Student: Which surface of the target, an acylphosphatase from unclassified Elusimicrobiota, does this 86-residue minibinder cover?

Target: MMRLKLRISGSVQGVGYRFFMQGLARRQDLTGWVRNCSNGDVETEAQGQKERLEDFILQLEKGHPWAQVSKIMREPLPEKILEKGFEIRF

Starting binder: MSEAEGEAMRRELSEVVFRIMDRFYRGKFTLGQIRDDMEEVFAIQKKLLAAGKITKEDAQDALLAIAFALRGYVKRVAERRSGLHR

Structure prediction before any mutation:
């Protein structure tokens, strides 16, 4: 069980990416949240099993037909106890 | 609408969108279920837009995500019928 902060750069806003990410995260049993940043990036905190987080990141990079991801920055974070669900922050 | 009410309704929006996308992902649904869910999305979005709690871009993103899930479902059905997986 681990928690990551991800900052996703590229052509990633305006293509339904936050909802795509929520669906993917929930199917992978990840908890956390996602939001659009004012600079055009997408930011997320995701928590779950390491293998599922790695699959999540791969799909974030390559799994959306209209998103063009140029970079994903990762930062380890402390786990959150009792976190449930994966939410979009509008 | 209060900030708390807005947040709750935005969560409700994301839940209905997720439900529609999940129906397409699993491939188990009726047209009536999709119709009813889409009516719910439009009703929620109308309230949130009128209250200024989501942008038009947020509403478009939600609909685009649903369209991509539908596209994925349609492609899988078409591939199975053509025998491309043999």

Tutor: The binder's helices 1 and 3 lie across the target helix bearing R18, F19 and R26. They also reach the target's loops around G14 to G16, H64 to W66, and E87 to F90. The structures and outcomes here are all computed, and none has been tested by experiment.

Student: Each step makes swaps in the parent, the best binder so far. What happens with S14→H and M21→T in helix 1, plus A62→V in helix 3?

Tutor: The trio comes out behind in the prediction. H14 rests against the target's F19 and I88, which serine only grazes, and V62 keeps alanine's contact with F19. However, the shorter T21 loses F19, and the binder's D61 slips off the target's G16 and F19. Poorer coverage of that ring may be the cost, though no swap is isolated.

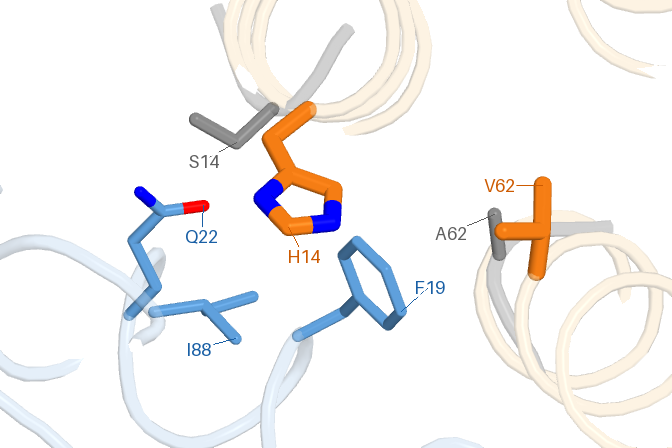
S14→H and A62→V near the target's F19, Q22 and I88, with old side chains gray, new ones orange and target residues blue. Each close-up shows one of several predicted models, with close polar atoms joined by dashes; the text counts only contacts that most of the models share.

Student: And F18→T alone, in helix 1?

Tutor: That is expected to reduce affinity. The binder's F18 lies over the target's G23 and R26, and threonine trades this for a hydrogen bond to Q22. Glycine leaves room on a helix surface that a broad ring can fill, and a small polar group is probably a poor substitute.

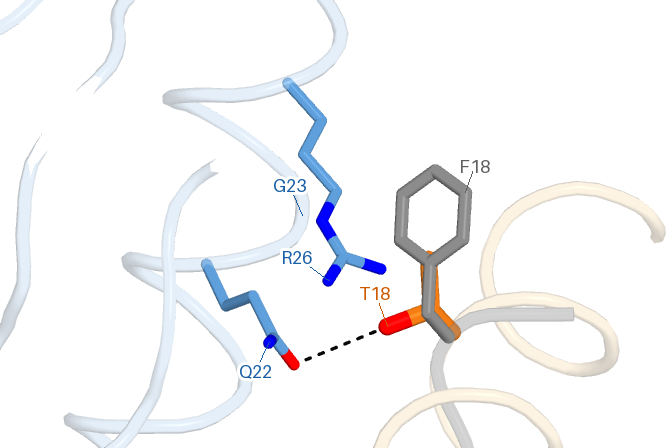
F18→T with the target's Q22, G23 and R26.

Student: What about A65→T in helix 3?

Tutor: It falls far behind in the prediction. Threonine still touches the target's F19 and adds a hydrogen bond to the G16 backbone, but the binder's M21 loses F19. The spot seems too tight for a branched side chain, even one that makes a new bond.

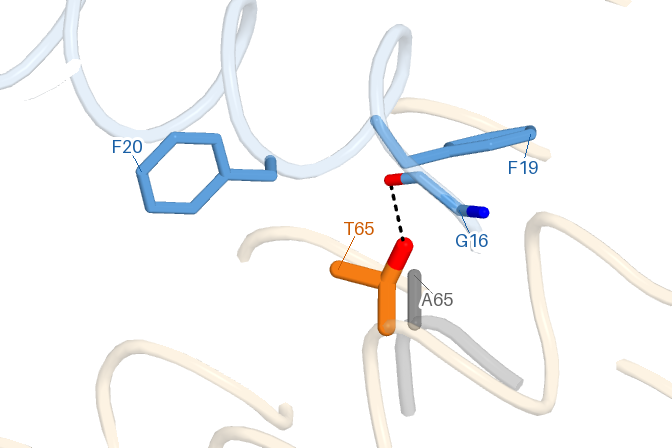
A65→T beside the target's G16, F19 and F20.

Student: Further along helix 3, how does R71→V fare?

Tutor: Predicted affinity is about unchanged, so the parent stays. Arginine only brushes the target's P65 and valine makes no lasting contact, so there is apparently little to lose.

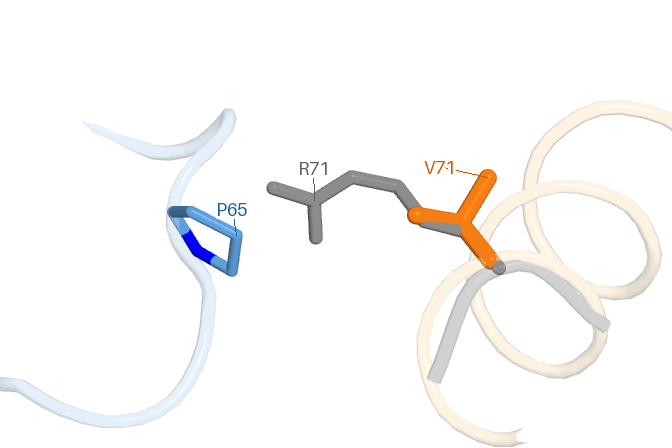
R71→V near the target's P65.

Student: Suppose M21→Y is made by itself.

Tutor: The parent stays ahead in the prediction. Methionine lies against the target's F19, whereas tyrosine settles on G23 and R27 and hydrogen-bonds to R27. Those additions don't seem to repay the loss of a flexible, nonpolar partner for F19.

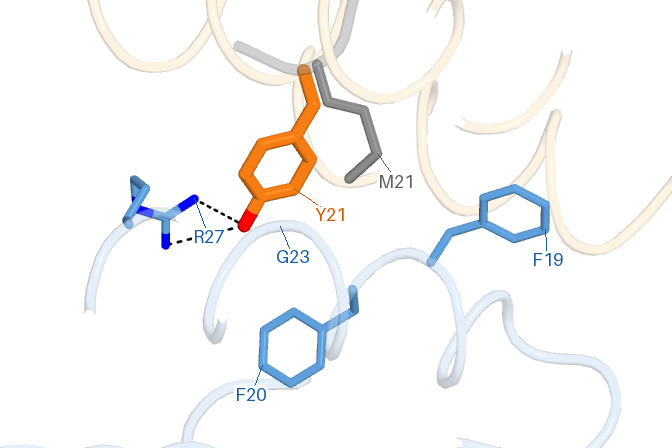
M21→Y among the target's F19, F20, G23 and R27.

Student: What does D58→N do in helix 3?

Tutor: Expect it to reduce affinity. Asparagine keeps aspartate's contact with the target's F90, but the salt bridge to R18 becomes a neutral hydrogen bond, and the binder's I54 comes off F90. The side chains are nearly the same shape, which suggests that the charge matters.

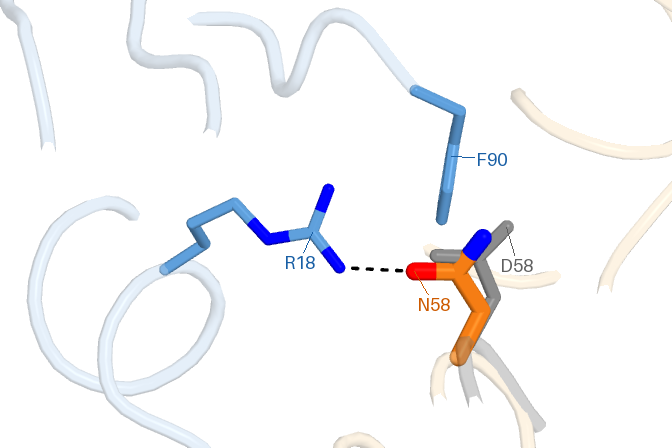
D58→N with the target's R18 and F90.

Student: How about E39→R, over in helix 2?

Tutor: This comes out ahead in the prediction, and R39 is carried into the new parent. Neither side chain has a lasting contact with the target, so the contacts don't explain the gain.

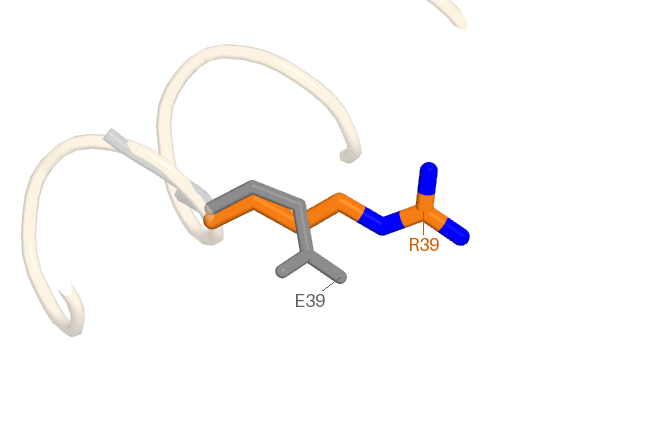
E39→R, with no target residue close enough to be drawn.

Student: Now take R10→L and R11→K in helix 1, together with A62→R.

Tutor: They are expected to reduce affinity sharply. The binder's position 10 gives up the target's F90, and position 11 its salt bridge with E87. R62 still touches F19, but the binder's V17 and M21 no longer do. A bulky arginine may crowd that pocket, although the other losses could matter as much.

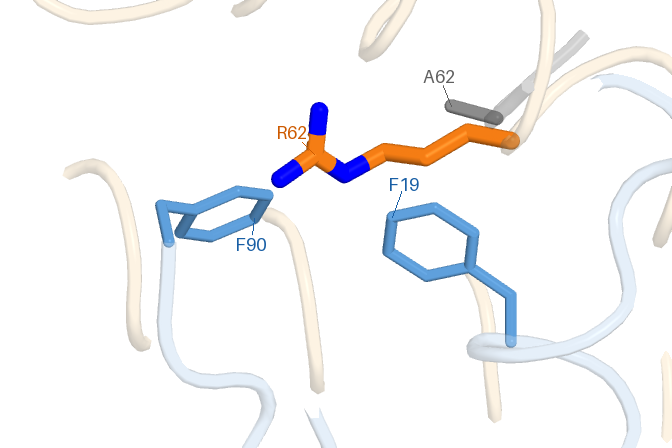
A62→R near the target's F19 and F90.

Student: What comes of S14→Q alone?

Tutor: It is expected to enhance affinity, so Q14 joins R39 in the parent. In the outgoing parent, serine hydrogen-bonds to the target's Q22. Glutamine keeps that bond, nestles against Q22, I88 and F90, and hydrogen-bonds to the I88 backbone. Its extra length plausibly lets it span the target's helix and terminal loop. Elsewhere, the binder's A67 picks up the target's W66.

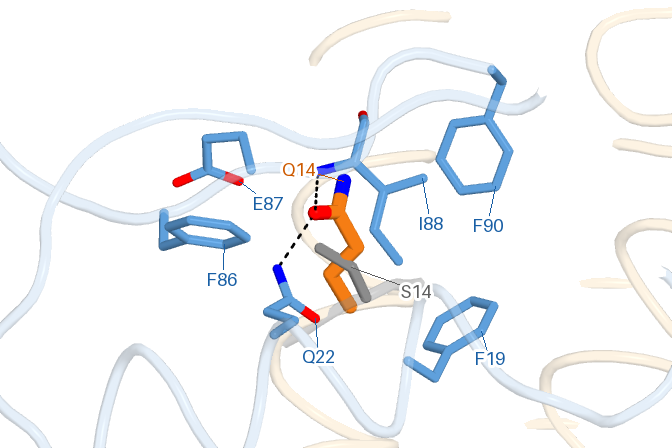
S14→Q with the target's F19, Q22, I88 and F90.

Student: And the combination of F18→Q, D61→H and L64→V?

Tutor: The prediction puts it far behind. Q18 leaves the target's G23 and R26 for hydrogen bonds to Q22 and the F19 backbone. D61 has a salt bridge with R18 and bonds to the V15 and G16 backbone; histidine offers only a hydrogen bond to R18 and a contact with G14. V64 keeps V15 and adds W66, while the binder's I54, A67 and R71 lose contacts. Giving up both ring and carboxylate probably hurts, but their shares can't be separated.

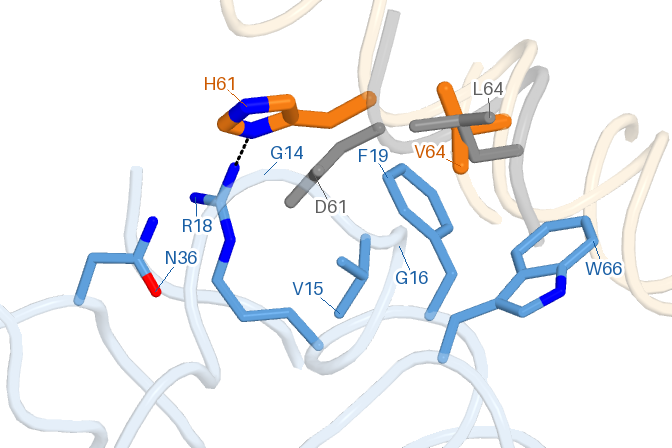
D61→H and L64→V near the target's G14, V15, G16, R18 and W66.

Student: What if L64→V comes with Q14→T and Y25→E in helix 1?

Tutor: That set is expected to reduce affinity. T14 still touches the target's I88 and F90 but lacks glutamine's hydrogen bonds. E25 loses tyrosine's contact with R27 and, despite the opposite charge, forms no lasting salt bridge. V64 again adds W66, while the binder's D61 loses F19 and R71 loses P65. The helix 1 losses are plausible causes, though neither is isolated.

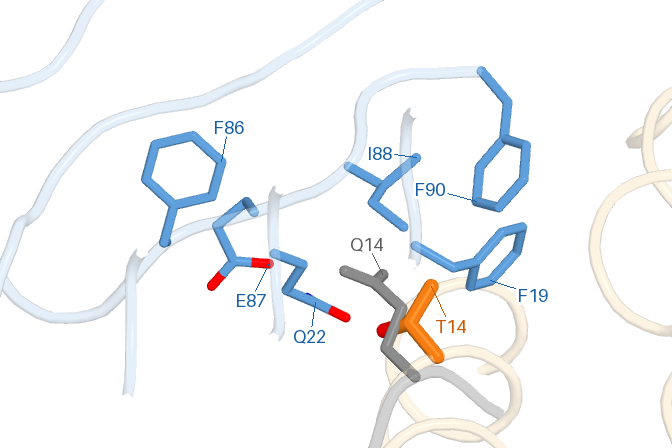
Q14→T with the target's Q22, I88 and F90.

Student: Consider G52→R in a loop, with E57→Q and F68→V in helix 3.

Tutor: Together they come out ahead in the prediction, and all three enter the parent. Position 52 stays clear of the target, while Q57 gains a contact with G14 that glutamate lacks. V68 meets the same F20, H64, P65 and W66 as phenylalanine, so that patch apparently needs no ring. The binder's D61 loses its bond to the V15 backbone. No single swap can take the credit.

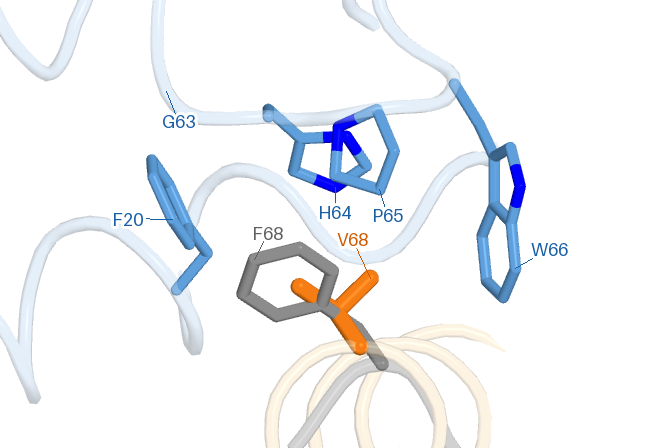
F68→V against the target's F20, H64, P65 and W66.

Student: Does Q14→E change anything?

Tutor: It comes out about level in the prediction, and Q14 stays. Glutamate keeps glutamine's contacts, including the hydrogen bonds to the target's Q22 and I88. Around the target's E87, the binder's R11 gains a salt bridge, and E7 replaces E15 as the nearby like charge. Reach and hydrogen bonding seem to matter more than charge at position 14.

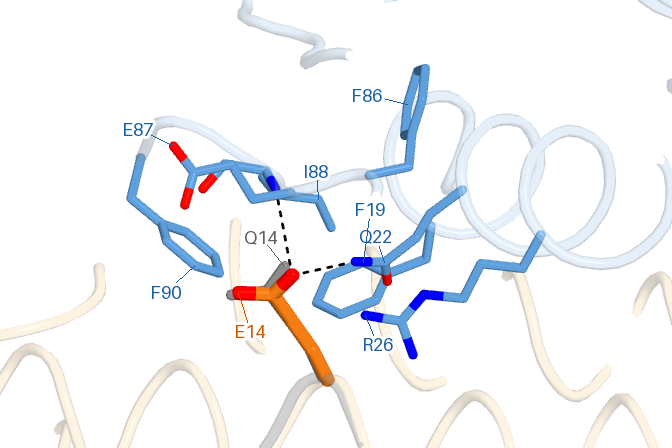
Q14→E with the target's Q22, E87, I88 and F90.

Student: How do R10→E, A62→L and, in helix 3, A67→R fare together?

Tutor: They trail the parent in the prediction. Each keeps its target partner: F90, F19 and W66, respectively. The changes lie elsewhere: the binder's Q14 sits less snugly on Q22, Q57 leaves G14, and D61 gains G14 but loses its bond to the G16 backbone. Larger side chains may be nudging the binder out of position.

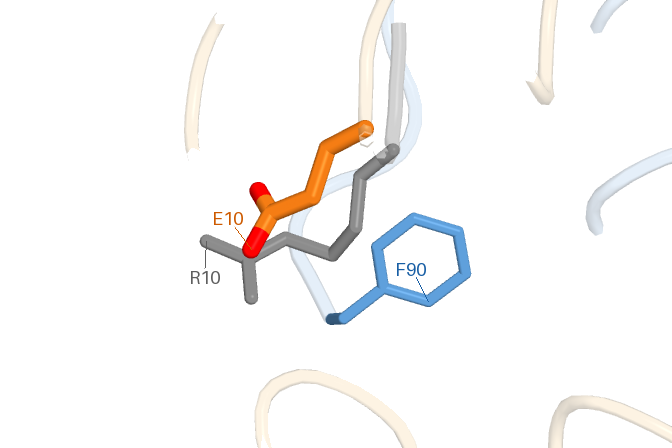
R10→E beside the target's F90.

Student: What about reversing a charge in helix 1 with E15→K?

Tutor: No real change in affinity is expected, and the parent is kept. Glutamate forms a salt bridge with the target's R26 but also sits near the negative E87. Lysine has neither interaction, so the lost attraction and the relieved repulsion may cancel.

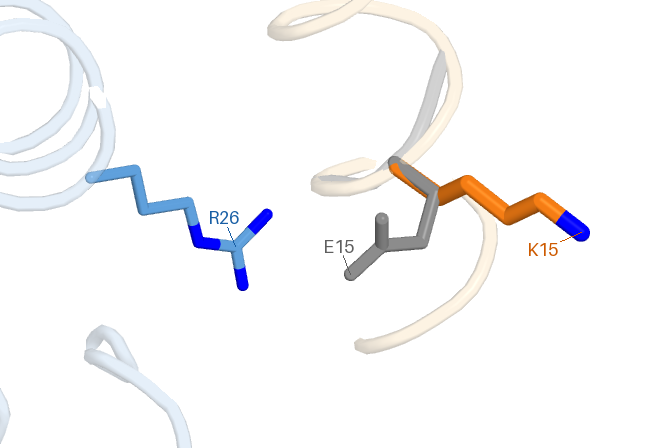
E15→K near the target's R26.

Student: And Y25→F with D61→Q and A62→R?

Tutor: A large drop in affinity is predicted. F25 keeps the target's R27, which the binder's F18 now also touches, and R62 keeps F19. Q61 adds G14, but trades the R18 salt bridge for a hydrogen bond and loses the G16 backbone bond. The binder's R10 leaves F90, and Q14 loosens from Q22 and the I88 backbone. Lost charge at 61 and crowding at 62 are both plausible causes.

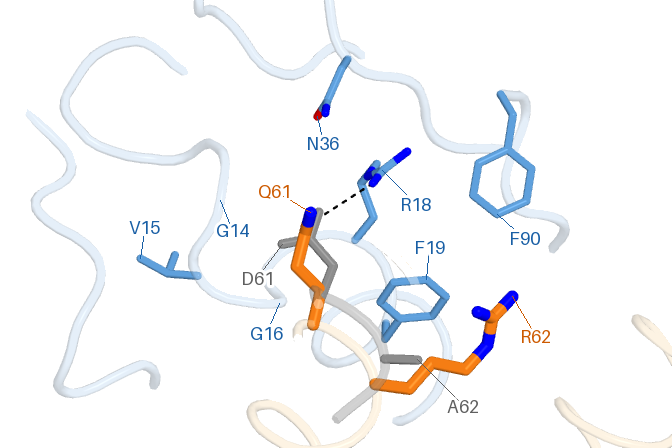
D61→Q and A62→R near the target's G16, R18, F19 and F90.

Student: Which design is best overall?

Tutor: The one carrying S14→Q, E39→R, G52→R, E57→Q and F68→V. It comes out far ahead of the start in the prediction, with a confidently modelled interface.

Final binder: MSEAEGEAMRRELQEVVFRIMDRFYRGKFTLGQIRDDMREVFAIQKKLLAARKITKQDAQDALLAIAVALRGYVKRVAERRSGLHR

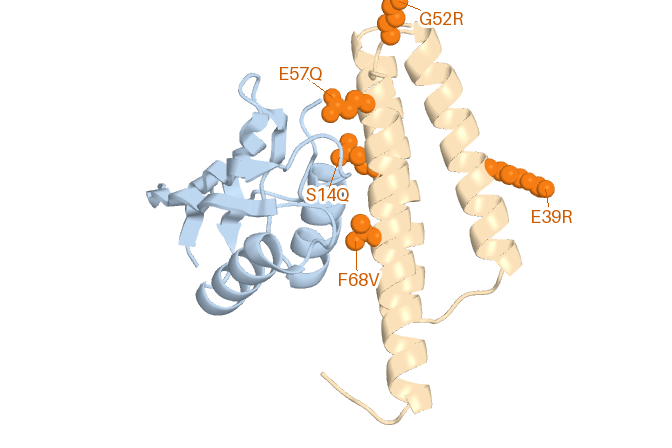
The whole final complex, with the target pale blue, the binder pale orange and the side chains that differ from the start as orange spheres.

Student: So what does this target want from a binder?

Tutor: The predictions favor surrounding the target's F19 with nonpolar side chains: the binder's V17, M21, A62 and A65. Alanine seems to suit the last two, although larger residues at 62 appear only in combinations. The target's R18 favors carboxylates at binder positions 58 and 61, with more direct evidence for 58. The binder's F18 supplies a ring over the target's G23 and R26, and glutamine or glutamate at 14 links the target's Q22 to I88. Valine at 68 appears sufficient for the patch around the target's W66, while positions 15 and 71 tolerate the swaps tried.

The predictions argue against neutralizing those carboxylates, crowding the target's F19, or trading a well-seated nonpolar side chain for a new hydrogen bond.